A tryptophan near the start of a helix marked the binding site on the target, a DUF4332 domain-containing protein from Pseudomonadota. The sequence used, possibly a single domain of that protein, was: MSNVQTLPGAFPLHEDKDFLTESEWVIFKLLCRPVSSFADSDAAELSAATGNQVTPERCDELIRITRIHQLAGLGSWISRILAQAGLSERDMLELSPDTITDRVNRKLGYRLCNDATSRALAALQQQWINSNTAQQH

The starting binder was a helical minibinder of 82 residues: GLSKKEYIKKLRELKEIFKEFKEPGFELQYLGASPNINKVIEILEEGEESEEELSEEELKNIVEDYEENIENMKKILKEQLQ

Folding the sequences together gives this model.
Amino acid sequence: MSNVQTLPGAFPLHEDKDFLTESEWVIFKLLCRPVSSFADSDAAELSAATGNQVTPERCDELIRITRIHQLAGLGSWISRILAQAGLSERDMLELSPDTITDRVNRKLGYRLCNDATSRALAALQQQWINSNTAQQH
Amino acid sequence: GLSKKEYIKKLRELKEIFKEFKEPGFELQYLGASPNINKVIEILEEGEESEEELSEEELKNIVEDYEENIENMKKILKEQLQ
């Protein structure tokens, strides 16, 4: 089961504001690009569509946020923080739970993730890996 | 120090607070905290018959760790990412 919206939207939704700045929301609204569509996007193409008003680097971050948020059991705020710590969806699948939580805490400069967080992440990783493997052919 | 009943009360209150953070997007923190808090309460309620024991120092550290976790989640929500 996916954390991703399964109903396609032609326009950015109000909940897309959890991921976008006000100016970004307006830009993507005019382009009819909801955040849910970013997971399948290329950062350079997405940025170019905005006339580089949203940089390729920021578009890459948005794509990573969106892909991470597709992992079951991750909410919007933690998905943003994981991406801001430099993590990708691949990293969430491949890195040890302790490595992931340490990177988040190091990025923030304070302890958001504790041992219980790491244990929950280990359980989710098993679920994600099993689900992802079953769907790839 | 705090009594067993007082620790159980604090742990239940913490679990309810973590539940409130699930919907803003801290589901991972809730998924980590809730079952661990339940386990600690079970150990305390079983008392001397439990095969698992927690010292008062361990209980204090557990409670303080969750309190810190909650404060850090509040900090993130207050700062609002833009």

All structures and binding outcomes described here were computed, and none rested on an experimental measurement.

In the starting model, binder F26, in the loop after helix 1, lay against target W77 and L112. Binder L28, in helix 2, sat among target L74, I78, T117, A120 and L121, while helix 3 ran along the target loop from Y110 to N114. This design served as the first running best.

In trial 1, predicted affinity after P24->L, G25->L and E79->K stood far below that of the running best. Binder P24, at the end of helix 1, and G25, in the following loop, had made backbone hydrogen bonds to target W77 and I78, respectively, while E79 in helix 3 had only grazed target Y110. The variant could not be placed reliably. Glycine permits close backbone approaches that leucine may obstruct, although that change was not tested alone.

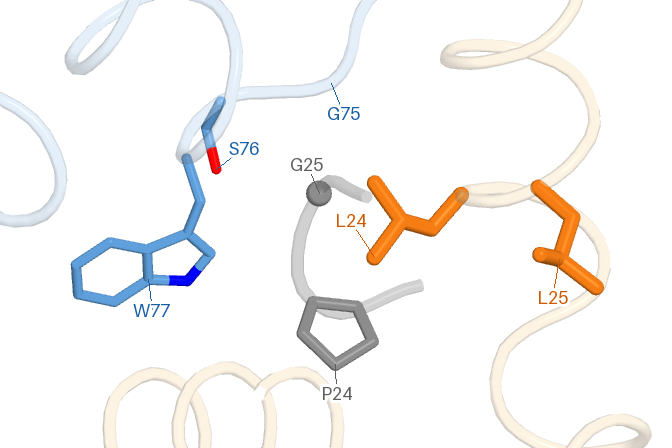
P24->L and G25->L laid onto the earlier pose, with old side chains in gray, new ones in orange and target G75, S76 and W77 in blue. In every panel, a dashed line is a polar contact in that particular model; the description keeps to bonds found in a majority of the models.

Trial 2 gave the mutant L28->F, E79->L and L81->I; its predicted target binding was greatly diminished. No dependable bound arrangement emerged. Binder E79 and the near-terminal L81 had made little or no contact, so the likeliest cause was that a rigid aromatic ring did not fit the hydrophobic pocket occupied by binder L28.

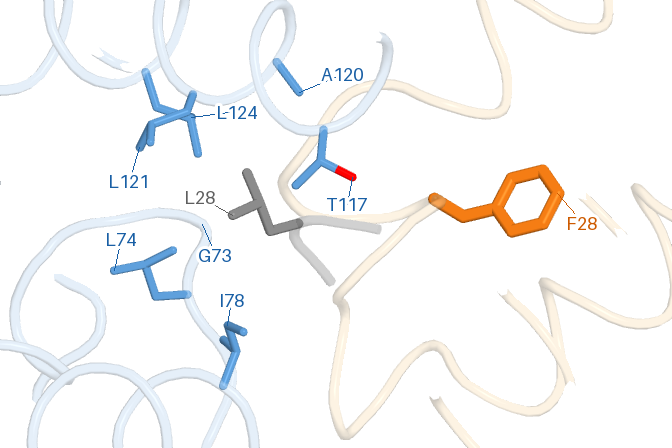
L28->F laid onto the earlier pose, among target L74, I78, T117, A120 and L121.

In trial 3, the computed outcome of F26->G and Q29->E for engagement of the target was a large loss. Binder F26 had covered target W77 and L112, and Q29 in helix 2 had rested on target I78; the variant's position was uncertain. Removing the ring presumably cost hydrophobic packing and loosened the loop, while glutamate may have brought an unwelcome charge to a nonpolar surface.

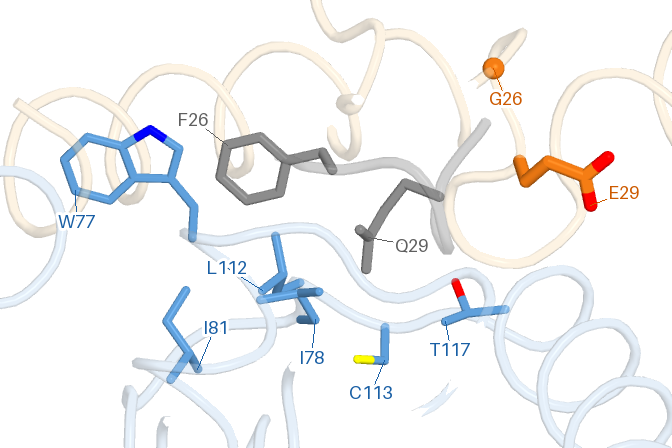
F26->G and Q29->E superimposed on the earlier pose, near target W77, I78 and L112.

In trial 4, the prediction was that, should E27->R and E79->H be made, recognition of the target would deteriorate sharply. Binder E27, at the start of helix 2, had lain against target G73, and the variant had no trustworthy pose. Acidic residues generally stabilize the first turn of a helix, which arginine may have disturbed, but an effect of histidine near target Y110 could not be excluded.

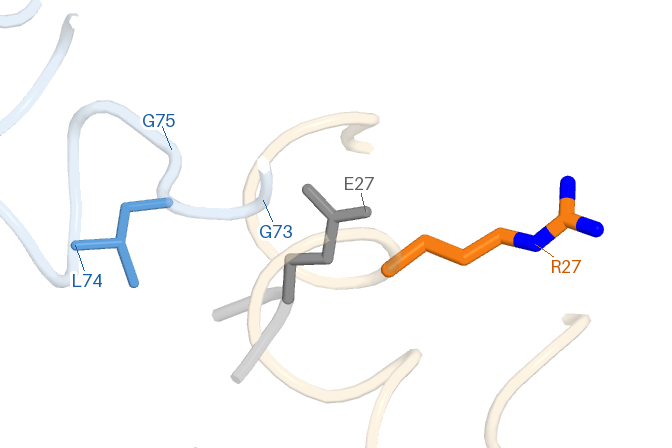
E27->R beside target G73, L74 and G75.

In trial 5, with N69->T, K75->R and I76->V, predicted binding improved. All three lay in binder helix 3. T69 hydrogen-bonded to target N114, where asparagine had bonded to the backbone of target L112, and R75 kept the contact with target Y110. The smaller V76 left target W77 and reached L108, retaining I81, Y110 and L112. Binder N72 and M73 gained packing against target R111 and L112, respectively, and binder E79 gained a hydrogen bond to target Y110. The helix appeared to sit more snugly along the target loop, though no single change could be credited. This variant became the running best.

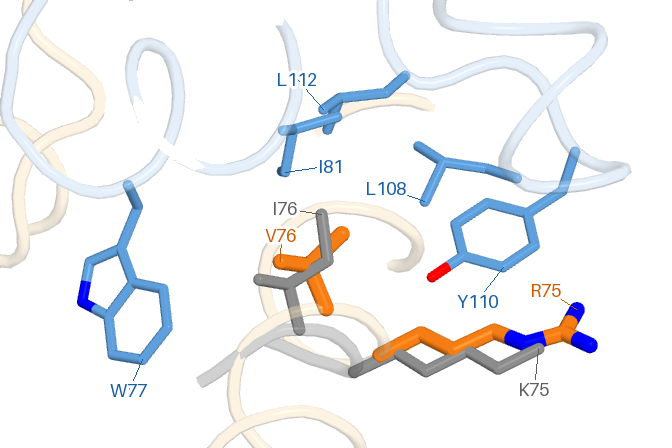
I76->V and K75->R with target W77, I81, L108, Y110 and L112.

In trial 6, the E27->V, N72->D and R75->E variant was compared with the running best, and its modelled binding was judged far worse. Binder E27 had touched target G73 and shared a backbone hydrogen bond with L74. In helix 3, N72 had nestled against target Y110, R111 and L112, bonding to the R111 backbone, and R75 had leaned on target Y110. No reliable complex was obtained. Aspartate lacks the amide hydrogen-bond donor of asparagine, and valine is a poor helix former; these differences, or the added negative charge by the target loop, may have contributed.

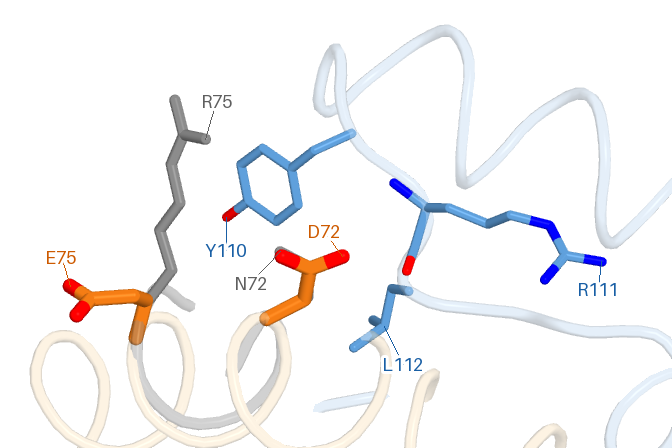
N72->D and R75->E laid onto the earlier pose, beside target Y110, R111 and L112.

In trial 7, predicted affinity after P24->S, V76->I and L77->H stood about level with that of the running best, which was retained. Binder S24 kept the backbone bond to target W77, and I76 regained target W77 at the expense of L108. In helix 3, H77 only brushed the tryptophan on which leucine had rested. Binder T69 lost its bond to target N114, and N72 its packing on target R111 and L112. These contacts were evidently either dispensable or compensated for.

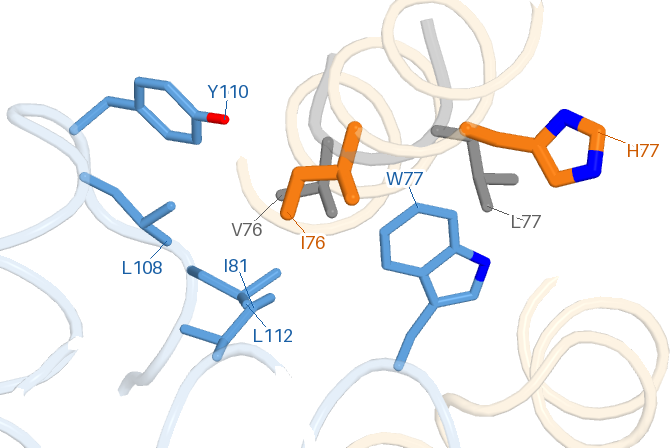
V76->I and L77->H with target W77, I81, L108, Y110 and L112.

Trial 8 gave the mutant Y66->M, L77->A and E79->D; its computed target binding was diminished. Along binder helix 3, M66 lost the tyrosine's contact with target A116, A77 scarcely reached target W77, and the shorter D79 no longer hydrogen-bonded to target Y110. Binder P24 and Q80 gained bonds to target S76 and R80, respectively, but E27 and L28 lost their backbone bonds to the target loop at G73 and L74. Smaller side chains on helix 3 may thus have shifted the binder as a whole.

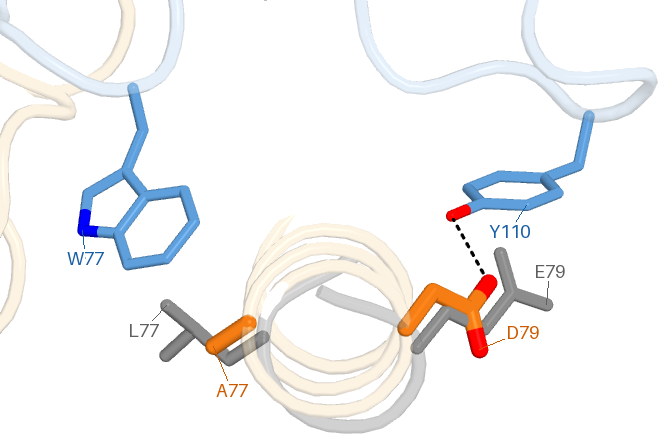
L77->A and E79->D near target W77 and Y110.

In trial 9, the predicted outcome of P24->K and E53->K for engagement of the target was an improvement. Binder K24 gave up the backbone bond to target W77 and merely skimmed S76 and W77, while binder loop position 53 had no stable contact before or after. The contacts did not explain the gain. Both lysines were carried forward in the new running best.

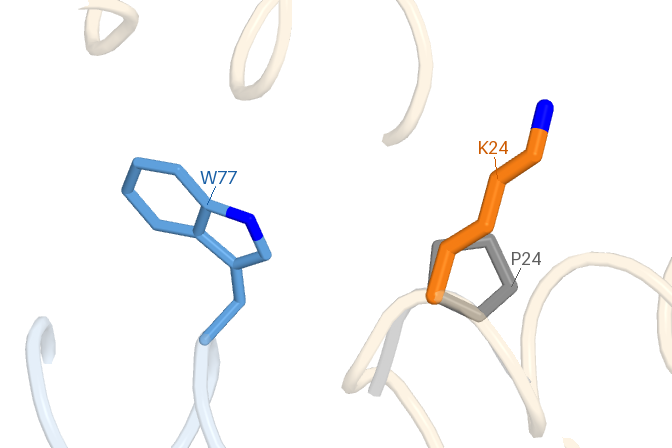
P24->K beside target W77.

In trial 10, the expectation was that, should Q29->N and N36->Q be made, recognition of the target would continue essentially unaltered. In binder helix 2, position 29 traded packing on target I78 for a hydrogen bond to the L112 backbone, and position 36 stayed at the margin, near target R119 and now A116. Binder D65 lost its packing on target N114, T69 its bond to that residue, and N72 its packing on target L112. The new bond may have offset these losses, and the changes were not kept.

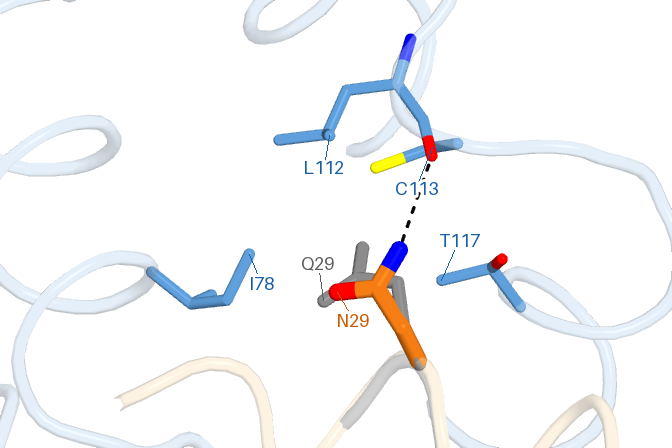
Q29->N with target I78, L112, C113 and T117.

In trial 11, with G25->L, E27->N and N72->I, predicted binding weakened greatly. The backbone of binder G25 had bonded to those of target S76, W77 and I78, and that of E27 to target L74. Binder N72 had bonded to the backbone of target R111, which an isoleucine side chain cannot do. The variant found no convincing placement, plausibly because both polar attachments were disturbed at once.

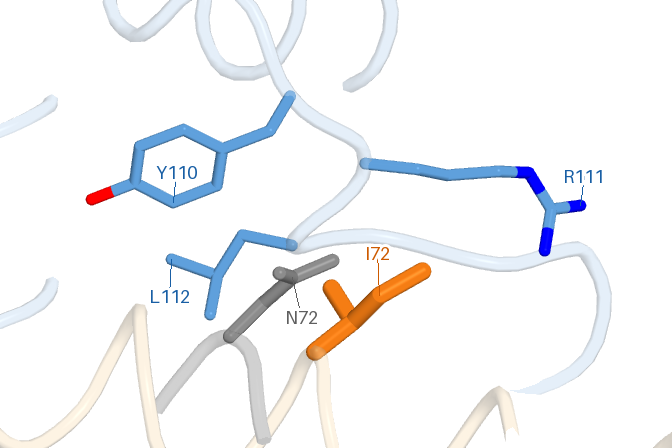
N72->I superimposed on the earlier pose, beside target Y110, R111 and L112.

In trial 12, the N36->Q and N61->K variant was set against the running best, and its modelled binding was judged roughly equivalent. Binder Q36 only grazed target A116 and R119, little more than asparagine had done, and position 61 in helix 3 made no lasting contact as either residue. Both seemed peripheral, and the running best stayed.

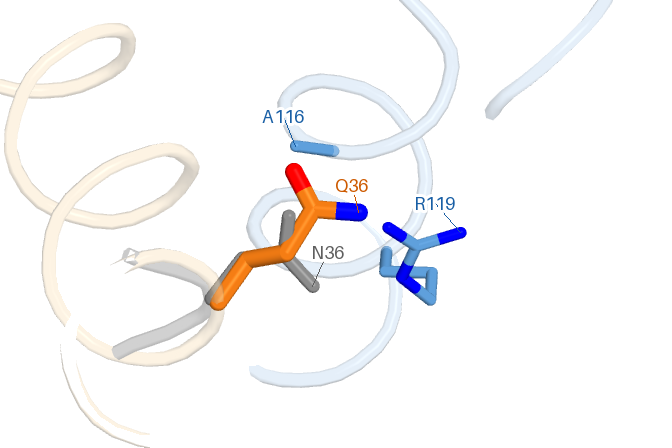
N36->Q near target A116 and R119.

In trial 13, predicted affinity after Q29->N, N36->Q and L54->Y stood about level with that of the running best, which remained in place. Binder N29 again exchanged target I78 for the L112 backbone, with the same losses along helix 3 as in trial 10. Binder loop position 54 had no steady hold on the target as leucine or tyrosine, and apparently added nothing.

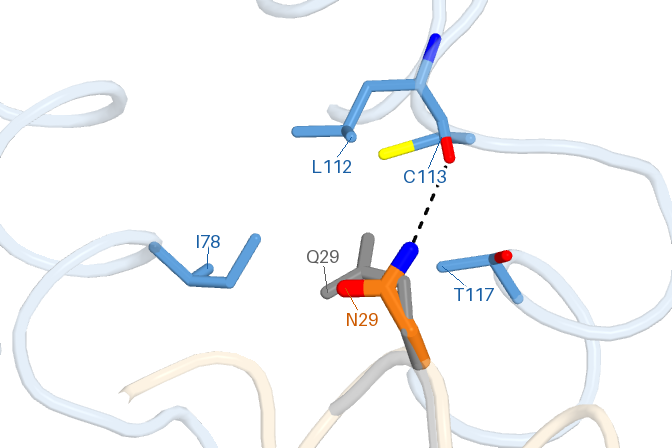
Q29->N beside target I78, L112, C113 and T117.

Trial 14 gave the mutant Q29->N and I41->V; its predicted target binding was severely diminished. No reliable pose showed what replaced the contact of binder Q29 with target I78, and binder I41 in helix 2 had made no consistent contact. Because Q29->N had been tolerated, valine may have weakened the binder's internal packing. However, the tolerated variants also carried N36->Q, so the cause was not isolated.

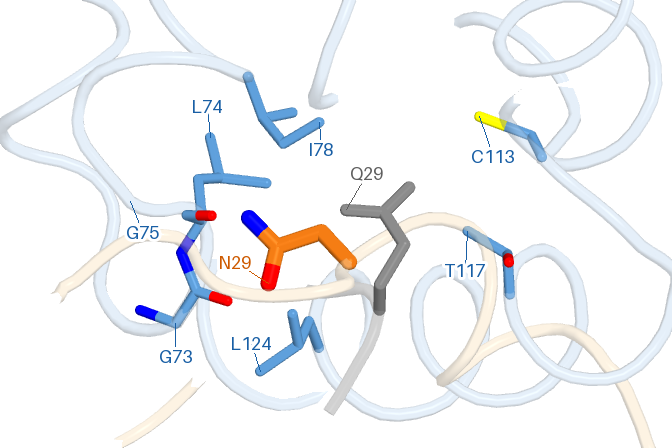
Q29->N laid onto the earlier pose, near target L74, I78, C113 and T117.

In trial 15, the computed outcome of L28->R and Q82->G for engagement of the target was a large loss. Binder L28 had filled its pocket and made backbone bonds to target G73 and L74, whereas the terminal Q82 had no regular partner. The variant could not be positioned with confidence, probably because a long, charged side chain was unsuited to that nonpolar pocket.

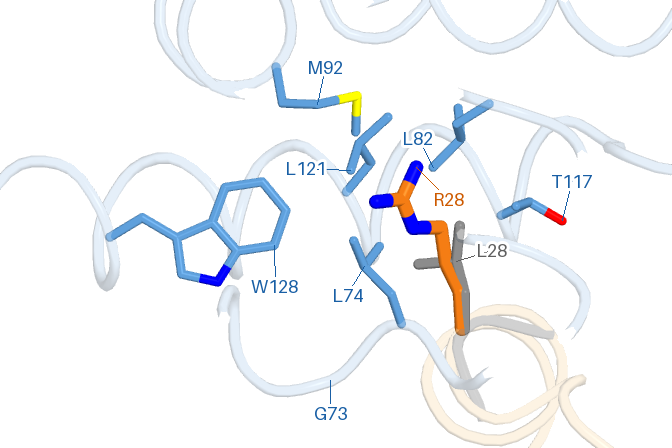
L28->R laid onto the earlier pose, among target G73, L74, T117 and L121.

In trial 16, the prediction was that, should Q29->N, P35->A and N36->Q be made, recognition of the target would continue much as before. In binder helix 2, A35 stayed clear of the target like the proline it replaced, while Q36 now rested against target A116. Binder N29 bonded to the backbone of target L112, again with contacts lost at binder D65, T69 and N72. The extra packing brought no evident net gain, and the changes were not adopted.

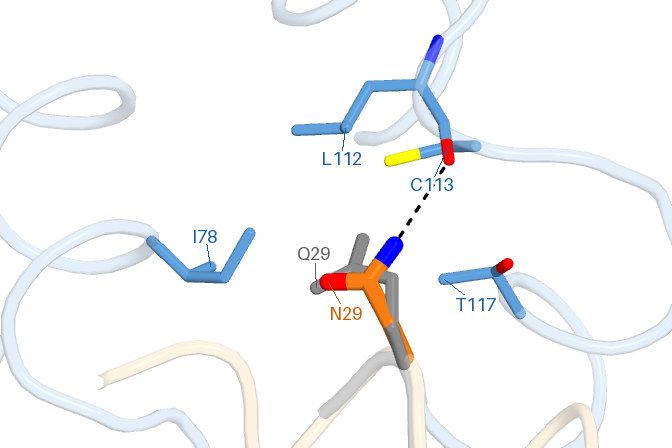
Q29->N near target I78, L112, C113 and T117.

The best design overall was that of trial 9, which carried P24->K, E53->K, N69->T, K75->R and I76->V. It had a confidently modelled interface and was predicted to bind better than the start. Its sequence was: GLSKKEYIKKLRELKEIFKEFKEKGFELQYLGASPNINKVIEILEEGEESEEKLSEEELKNIVEDYEETIENMKRVLKEQLQ

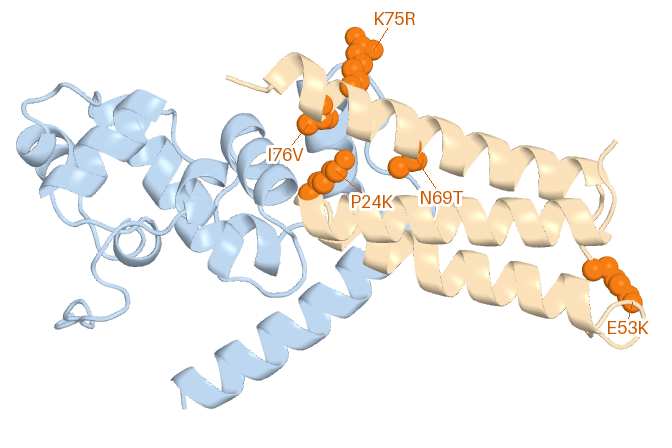
The final complex, with the target in pale blue, the binder in pale orange and side chains that differ from the start as orange spheres.

The predictions favored a binder that combined close backbone pairing with well-fitted hydrophobic side chains, although every trial combined changes and individual roles remained inferences. In the loop and helix 2, they favored glycine at 25 against the backbone of target S76 to I78, an aromatic ring at 26 over target W77 and L112, glutamate at 27, and leucine at 28 in the pocket around target L74 and L121. In helix 3, they favored an acid at 65 paired with target R111, threonine at 69 by target N114, and an amide at 72 for the target R111 backbone. Nonpolar residues at 73, 76 and 77 covered the target patch around W77, I81 and L112, while long charged residues at 75 and 79 engaged target Y110. Lysines at binder 24 and 53 were favored together for unexplained reasons, and positions 35, 36, 54 and 61 tolerated the changes tried. The predictions disfavored combinations that added bulk at 25, removed the ring at 26, replaced glutamate at 27 or asparagine at 72, put a ring or charge at 28, shortened 77 and 79, or trimmed 29 and 41 together.